Tuning a minibinder against a restriction enzyme domain protein

The starting design was a 64-residue minibinder against a Type I restriction enzyme R protein N-terminal domain-containing protein from a candidate division WOR-3 bacterium. All structures and binding changes described here were computed, with nothing measured in the lab.

Target sequence: MAERPYNELIIHDQLIISLKQTIYRYPNEKYPYLKTYTNHPEKEKGIITQNDEFCYPDLIVIDLRNEKVIMVAEVETITTLNEEEAKEWKIFSSLSQHFALFYPKGYEFRIRELCRNIKIDSFLEYSEVEGKFKLEKKRIIF

Starting design: RRRERERERERNGVKPIRPRLRNAGLTEREREEEEEELKEIRKDFSVVSEDEDEEGEVEIEVAQ

Folding the sequences together gives this model.
Amino acid sequence: MAERPYNELIIHDQLIISLKQTIYRYPNEKYPYLKTYTNHPEKEKGIITQNDEFCYPDLIVIDLRNEKVIMVAEVETITTLNEEEAKEWKIFSSLSQHFALFYPKGYEFRIRELCRNIKIDSFLEYSEVEGKFKLEKKRIIF
Amino acid sequence: RRRERERERERNGVKPIRPRLRNAGLTEREREEEEEELKEIRKDFSVVSEDEDEEGEVEIEVAQ
């Protein structure tokens, strides 16, 4: 696992928590049977892979009625946009119905290089401006 | 390492999920119903419209 500088670690964890509090807030009134778990800054929920290994995606939404993994999200920072991390994305993509990848503004070309053979259902480019995260859903063509 | 993962699961309420293998018992109708339900759920967590080809943006508050 790549070592993040302190400022990247802060941004990484803040975005994960912000997502859980907003766009991935589950349970809610419409979907009381969905539950969002996050694994940063503390681990809340693991997934068992096909090789019987445990993994901990940054954010997981589970349907509590049938224990299906509805979606997984991963937040990357500049230092973690590399081939080693991309190997994990491929695994996470196979474990869920929807895989969302969050990456820092300015790195679309790098994402295109890294994701050529990985199914990513949503690409979300982020930046931080004036106490808010600006999230841009991108269509990336390979 | 393995013991830490087991202790962590118990202490934090972390119970790992084994992704359920869809058995061959689903009929075509049942698959279509499940797919339709998933589409509705995906609408709820989409950052923009449910159209996967559309680009868009949203702002969210930074967690404190």
């Amino acid at each position: 696992m790549a070592e993040r500088p302190y400022n990247e670690l802060i941004i990484h964890d803040q975005l994960i928590i912000s997502l859980k509090q907003t766009i991935y807030r589950y349970p809610n009134e419409k979907y009381p049977y969905l539950k969002t778990y996050t694994n940063h800054p503390e681990k809340e929920k693991g997934i068992i892979t096909q090789n019987d290994e445990f993994c901990y995606p940054d954010l997981i939404v589970i349907d509590l009625r049938n224990e299906k993994v509805i979606m997984v999200a991963e937040v990357e920072t500049i230092t973690t946009l590399n081939e080693e991390e991309a190997k994990e994305w491929k695994i996470f993509s196979s474990l869920s119905q929807h895989f969302a990848l969050f990456y820092p503004k300015g790195y679309e070309f790098r994402i295109r290089e890294l994701c050529r053979n990985i199914k990513i259902d949503s690409f979300l480019e982020y930046s931080e401006v004036e106490g808010k995260f600006k999230l841009e859903k991108k269509r990336i063509i390979f | 390492r393995r013991r830490e993962r087991e202790r962590e699961r118990e202490r934090n309420g972390v119970k790992p999920i084994r992704p359920r293998l869809r058995n061959a018992g689903l009929t075509e109708r049942e698959r279509e119903e499940e797919e339709e339900e998933l589409k509705e759920i995906r609408k709820d967590f989409s950052v923009v419209s449910e159209d996967e080809d559309e680009e868009g943006e949203v702002e969210i508050e930074v967690a404190q």

The binder touched three main areas. Its second strand paired with the target's backbone at Gly46 and Ile48. Its helix formed salt bridges with target Arg65 and Lys68 and lay against Tyr24, Tyr26 and Tyr31. Its third strand and tail ran along target Gly131 to Lys137, with side chains reaching a neighbouring target helix.

Each design below added substitutions to the reference, meaning the best binder up to that point, and was compared with it.

1. With glutamine in place of Arg20 and histidine in place of Val62, predicted affinity declined. His62 gained a hydrogen bond to target Glu128 but lost valine's contact with Gln14 and its backbone bond to Gly131. Gln20 gave up a hydrogen bond to target Asn66, so either substitution could have been responsible.

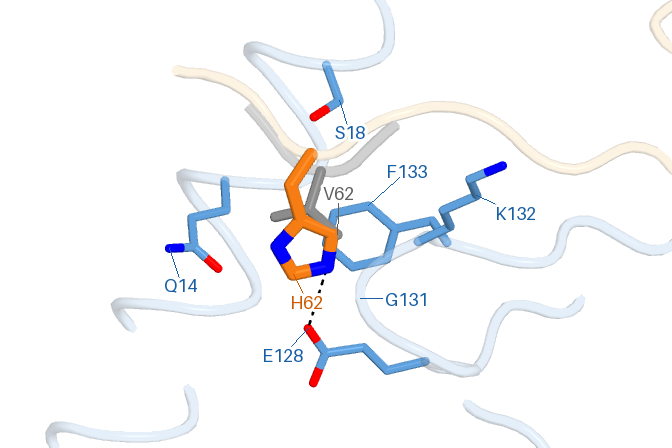
Histidine (orange) in place of Val62 (gray), with target residues including Gln14, Glu128 and Phe133 in blue. Throughout, dashed lines are the polar contacts of just the one model drawn; the description keeps to bonds found in a majority of the models.

2. The substitutions were valine in place of Ile17 and leucine in place of Glu34, and the modelled hold was far looser. Binder Ile17 had rested against target Ile62 and Glu67, while Glu34 had made a salt bridge with target Lys68, which leucine cannot form. No reliable pose emerged to show which mattered.

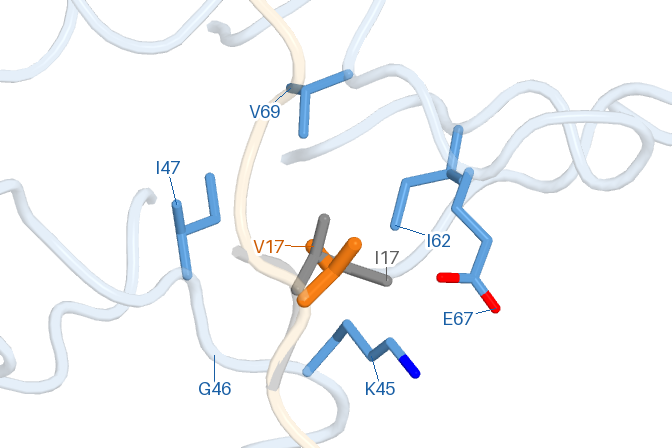
Valine in place of Ile17, with target Ile47, Ile62 and Glu67.

3. Glutamine in place of Glu55 and aspartate in place of Glu57 were predicted to make the binder less potent. Asp57 kept the salt bridge to target Lys134, but Gln55 let go of target Lys138 and Arg139. Binder Gly56 also lost its backbone bond to target Lys137, suggesting that this end of the strand had frayed.

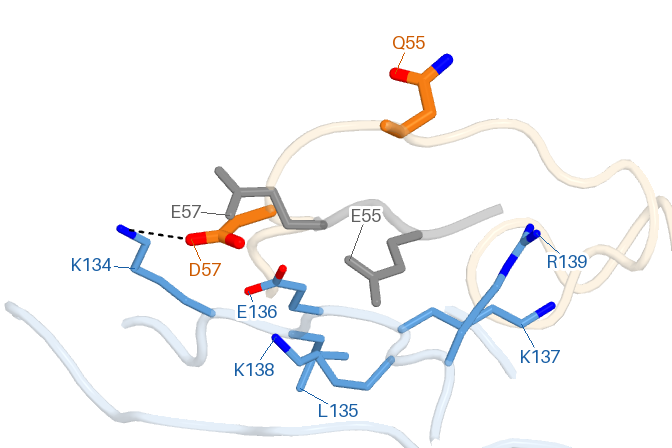
Aspartate in place of Glu57 and glutamine in place of Glu55, with target Lys134 to Arg139.

4. Glutamine in place of Arg5, alanine in place of Asn12, leucine in place of Val58 and valine in place of Ile60 left computed affinity lower. The first two positions had little contact to lose. Leu58 reached target Ile23, but the shorter Val60 no longer touched target Ser18 and Leu19, possibly leaving that site underfilled.

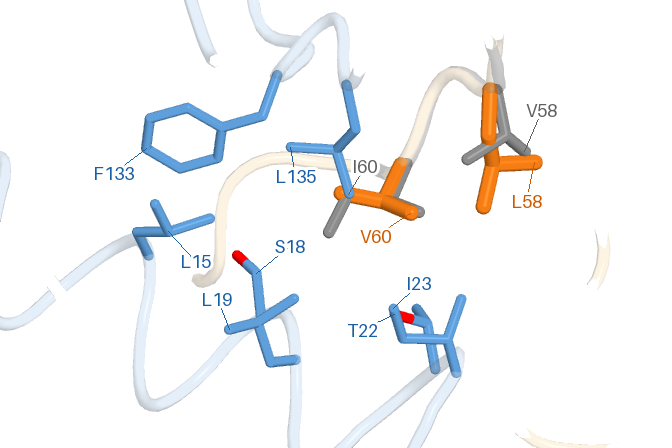
Valine in place of Ile60 and leucine in place of Val58, with target Ser18, Leu19, Ile23 and Leu135.

5. With asparagine in place of Leu38 and tryptophan in place of Ile60, affinity fell sharply in silico. Leu38 had leaned on target Gln97, and Ile60 had sat between the target's helix and its Phe133 and Leu135. A bulky ring may fit poorly there, though the complex was too uncertain to confirm this.

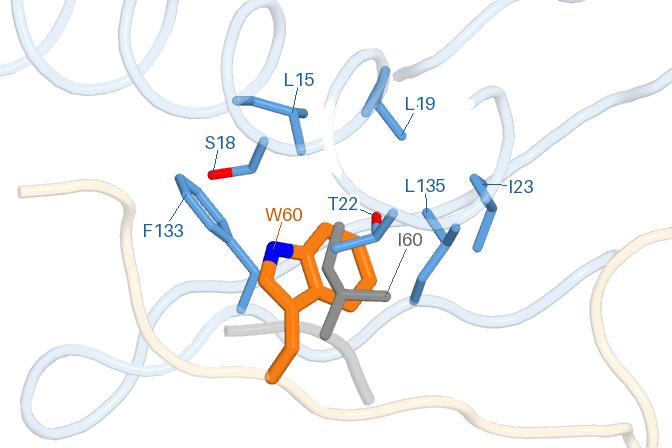
Tryptophan in place of Ile60, with target Leu19, Thr22, Phe133 and Leu135.

6. Next came aspartate in place of Asn12 and tyrosine in place of Ile60, and the predicted hold was much looser. The binder could not be placed reliably. Since Asn12 had made no lasting contact, the likelier cause was the large, polar-tipped ring at a mostly nonpolar site.

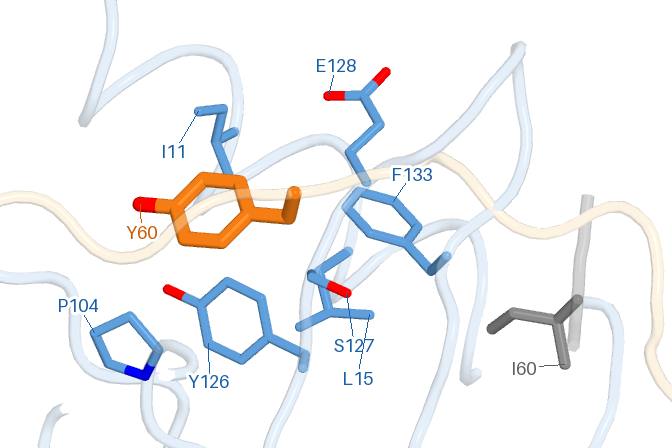
Tyrosine in place of Ile60, laid onto the earlier design's pose, with target Leu15, Tyr126 and Phe133.

7. Glutamine in place of Glu8, leucine in place of Glu40 and phenylalanine in place of both Glu52 and Asp53 were expected to make the binder far less potent. Glu40 had formed a backbone hydrogen bond with target Tyr31, and the others had at most grazed the target. With no dependable new pose, these contacts did not explain the drop.

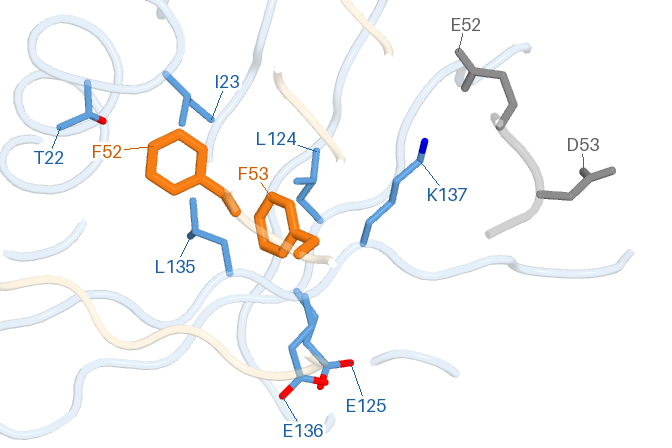
Phenylalanine in place of Glu52 and Asp53, laid onto the earlier design's pose, with target Ile23, Leu124 and Lys137.

8. Alanine in place of Pro19 and tryptophan in place of Phe45 left predicted affinity higher, and this design became the reference. Unlike proline, alanine has a backbone NH to donate, and Ala19 bonded to the backbone of target Ile48 and to Gln50. Trp45 kept phenylalanine's contacts with target Tyr24, Tyr26, Met71 and His98, while adding Ile23 and a hydrogen bond to Tyr26. Both longer strand pairing and a broader ring may have helped.

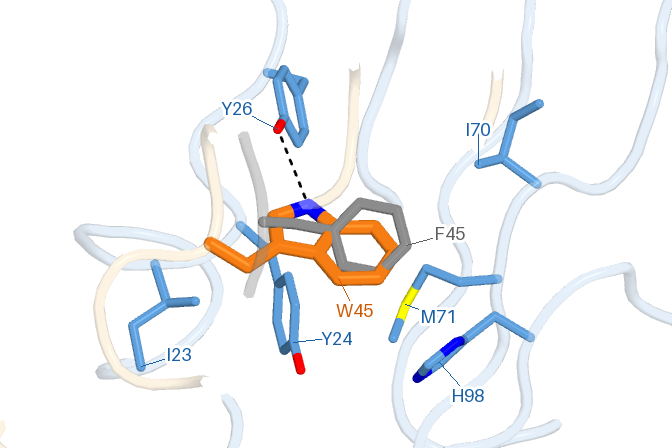
Tryptophan in place of Phe45, with target Ile23, Tyr24, Tyr26, Met71 and His98.

9. With leucine in place of Lys15 and phenylalanine in place of Pro16, computed affinity improved, and both were carried forward. Leu15 traded a hydrogen bond with target Lys45 for backbone pairing with Gly46. Phe16 kept proline's contacts with target Gly46, Ile48 and Phe54 and added Ile47 and Tyr56. Phenylalanine plausibly suited both the strand and this greasy, aromatic patch, though it was not tested alone.

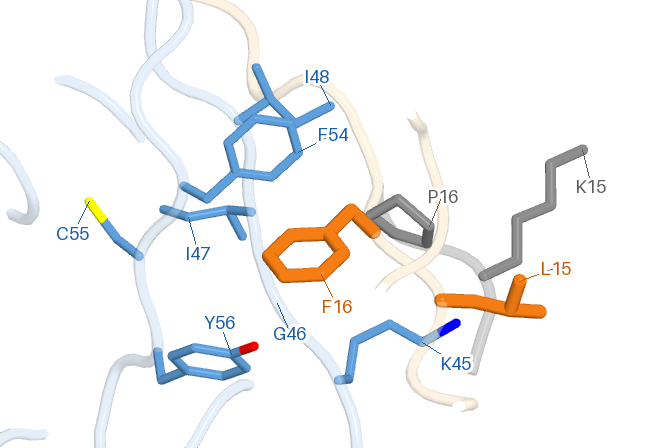
Phenylalanine in place of Pro16 and leucine in place of Lys15, with target Gly46, Ile48, Phe54 and Tyr56.

10. Proline in place of Leu21 and arginine in place of Lys43 loosened the modelled hold. Binder position 43 stayed out of contact, and Pro21 still touched target Gln50. Nearby, however, binder Arg18 and Arg22 lost hydrogen bonds to the backbone of target Thr49 and Ser94, respectively, perhaps because proline constrained the loop.

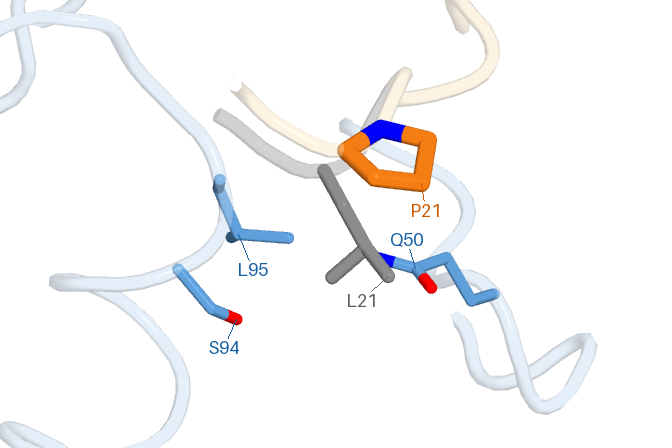
Proline in place of Leu21, with target Gln50, Ser94 and Leu95.

11. Serine in place of Arg42 and tryptophan in place of Ile60 were predicted to weaken binding. Arg42 had only brushed target His98. This time Trp60 was accommodated and kept its backbone bond to target Phe133, but it lost packing against Ser18, Leu19 and Phe133. Binder Asp44 also lost hydrogen bonds to target Tyr26 and Asn28. Shape seemed to matter more than bulk at position 60.

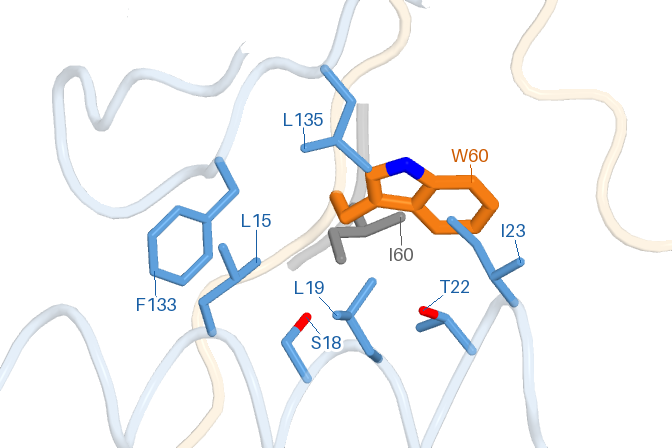
Tryptophan in place of Ile60, with target Ser18, Leu19, Ile23 and Phe133.

12. Phenylalanine in place of Glu6, lysine in place of both Glu55 and Glu57, and alanine in place of Val62 left predicted affinity about where it was. Position 6 stayed clear of the target, Lys55 disengaged, and Lys57 lost the salt bridge to target Lys134. Ala62 retained only target Gly131 and Phe133. Relief of repulsion from target Glu136, and a new hydrogen bond between binder Ala63 and target Gln14, may have compensated.

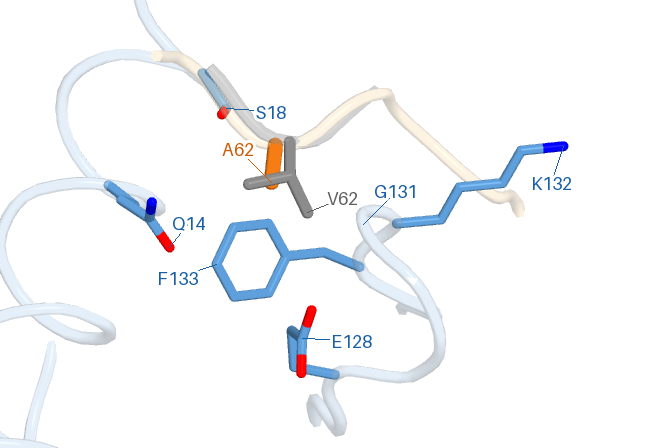
Alanine in place of Val62, with target Gln14, Gly131 and Phe133.

13. With tyrosine in place of Val48 and tryptophan in place of Asp53, affinity declined in silico. Tyr48 found a hydrogen bond to target Ser122 where valine had made little contact. Trp53, however, gave up a salt bridge with target Arg139, and binder Glu57 lost packing against target Lys134 and Glu136. Together those losses may have outweighed the gain.

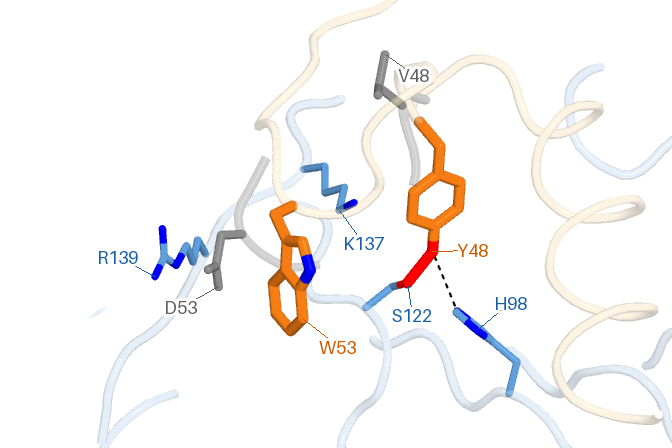
Tyrosine in place of Val48 and tryptophan in place of Asp53, with target Ser122, Lys137 and Arg139.

14. This design had glutamine in place of Arg22, tyrosine in place of Trp45, arginine in place of Glu59 and tyrosine in place of Val62, and its computed hold was looser. Gln22 lost arginine's salt bridge to target Asp121 and hydrogen bonds to Ser93, Ser94 and Ser96. Tyr45 lost the hydrogen bond to target Tyr26, Arg59 switched salt-bridge partners from target Lys132 to Glu130, and Tyr62 behaved as histidine had. The cost could not be assigned to any one of them.

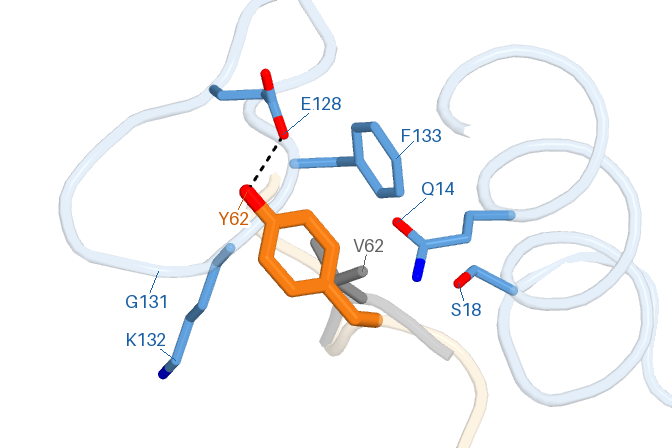
Tyrosine in place of Val62, with target Gln14, Glu128 and Phe133.

15. Valine in place of Ile17 and isoleucine in place of Val48 were expected to make the binder less potent. Val17 kept its strand pairing and contact with target Ile62, and Ile48 gained target Tyr24 and Leu124, so the local contacts offered no explanation. The cost may have been indirect, since binder Arg18 and Arg22 lost the same bonds as in design 10.

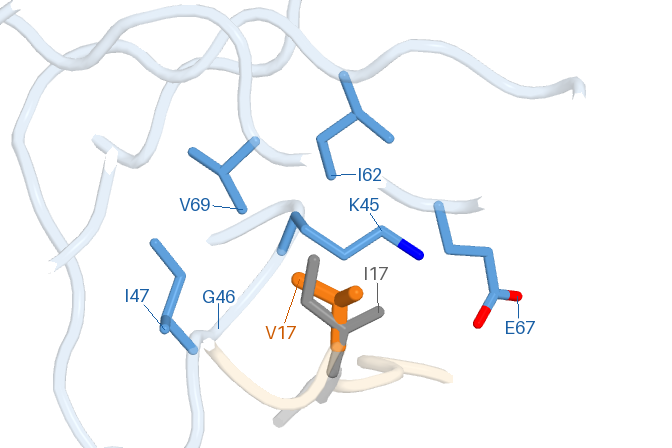
Valine in place of Ile17, with target Gly46, Ile62 and Glu67.

16. Methionine in place of Ile17 and tyrosine in place of Leu21 left modelled affinity lower. Met17 preserved the strand pairing and added target Ile47, Glu67 and Val69, while Tyr21 touched target Gln50 as leucine had. The contacts did not account for the decline.

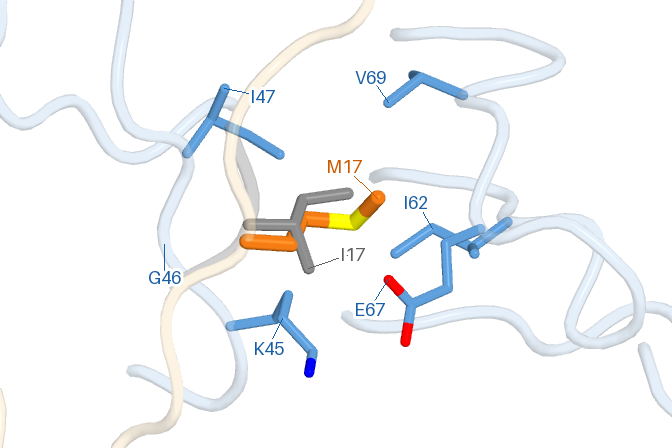
Methionine in place of Ile17, with target Ile47, Ile62, Glu67 and Val69.

17. With methionine in place of both Arg18 and Arg20, tyrosine in place of Glu57 and aspartate in place of Glu59, predicted affinity declined. Uncharged Met18 lost the salt bridge to target Asp52 and the hydrogen bond to Thr49, while position 20 remained marginal. Asp59 left target Lys132 and took over the bridge to Lys134 that binder Glu57 had made. Poorer charge pairing was a plausible cause.

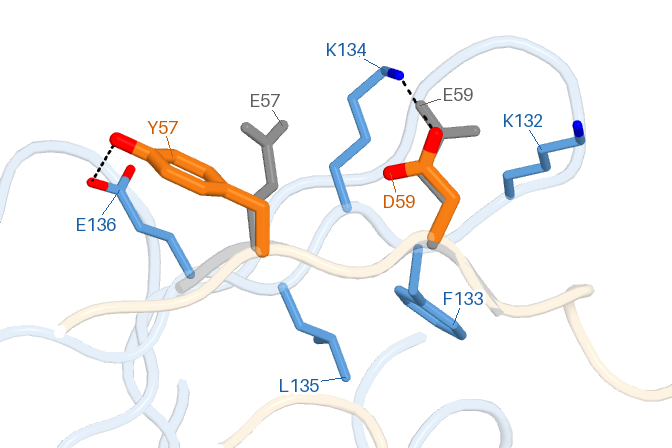
Tyrosine in place of Glu57 and aspartate in place of Glu59, with target Lys132, Lys134 and Glu136.

18. Histidine in place of Glu8, leucine in place of Ile17, asparagine in place of Asp53 and isoleucine in place of Val62 tightened the predicted hold, and all four were kept. Target Glu67 gained a hydrogen bond from binder His8, a salt bridge from Arg7 and packing from Leu17, which left target Ile62. Removing a negative charge near Glu67 may have helped. Binder Ile62 kept valine's packing partners but not its backbone bond to target Gly131, and Asn53 lost the bridge to target Arg139, so neither bond appeared essential.

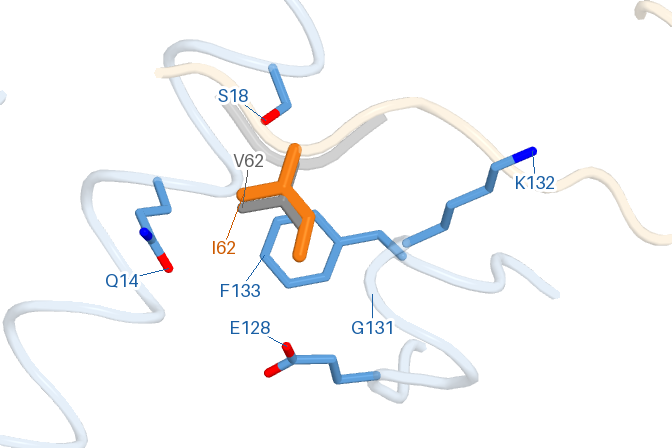
Isoleucine in place of Val62, with target Gln14, Glu128, Lys132 and Phe133.

Design 18 was the best overall, with a confidently modelled interface and far better predicted binding than the start. It carried His8, Leu15, Phe16, Leu17, Ala19, Trp45, Asn53 and Ile62.

Final design: RRRERERHRERNGVLFLRARLRNAGLTEREREEEEEELKEIRKDWSVVSEDENEEGEVEIEIAQ

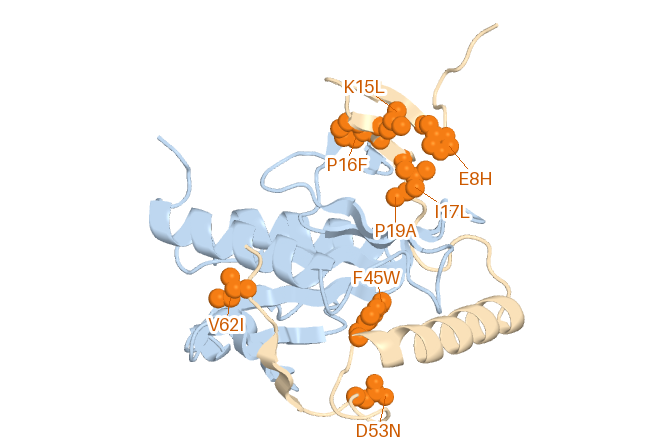
The final complex, with the target in pale blue, the binder in pale orange and side chains that differ from the start as orange spheres.

The predictions favored a binder that paired its backbone with two target strands, around Gly46 to Ile48 and Phe133 to Lys137. Because substitutions always came in groups, preferences at single positions remain inferences. Along binder positions 15 to 19, the favored pattern had no proline, an aromatic ring at 16, leucine or isoleucine at 17 and alanine at 19. On the helix, tryptophan at 45 offered both broad packing and a hydrogen bond. Position 60 did best as isoleucine, and position 62 as an aliphatic residue, with even alanine tolerated.

Around these anchors, the predictions favored complementary polar groups: binder Arg18 and Arg22 facing target Asp52 and Asp121, binder Glu34 and Glu37 facing target Lys68 and Arg65, and binder Arg7 and His8 beside target Glu67. They disfavored designs with aromatic rings at 60 or 62, valine at 60, valine or methionine at 17, proline at 21, or neutral replacements for Arg18 and Arg22. Extra contacts alone were a poor guide, since several designs gained them and still lost predicted affinity.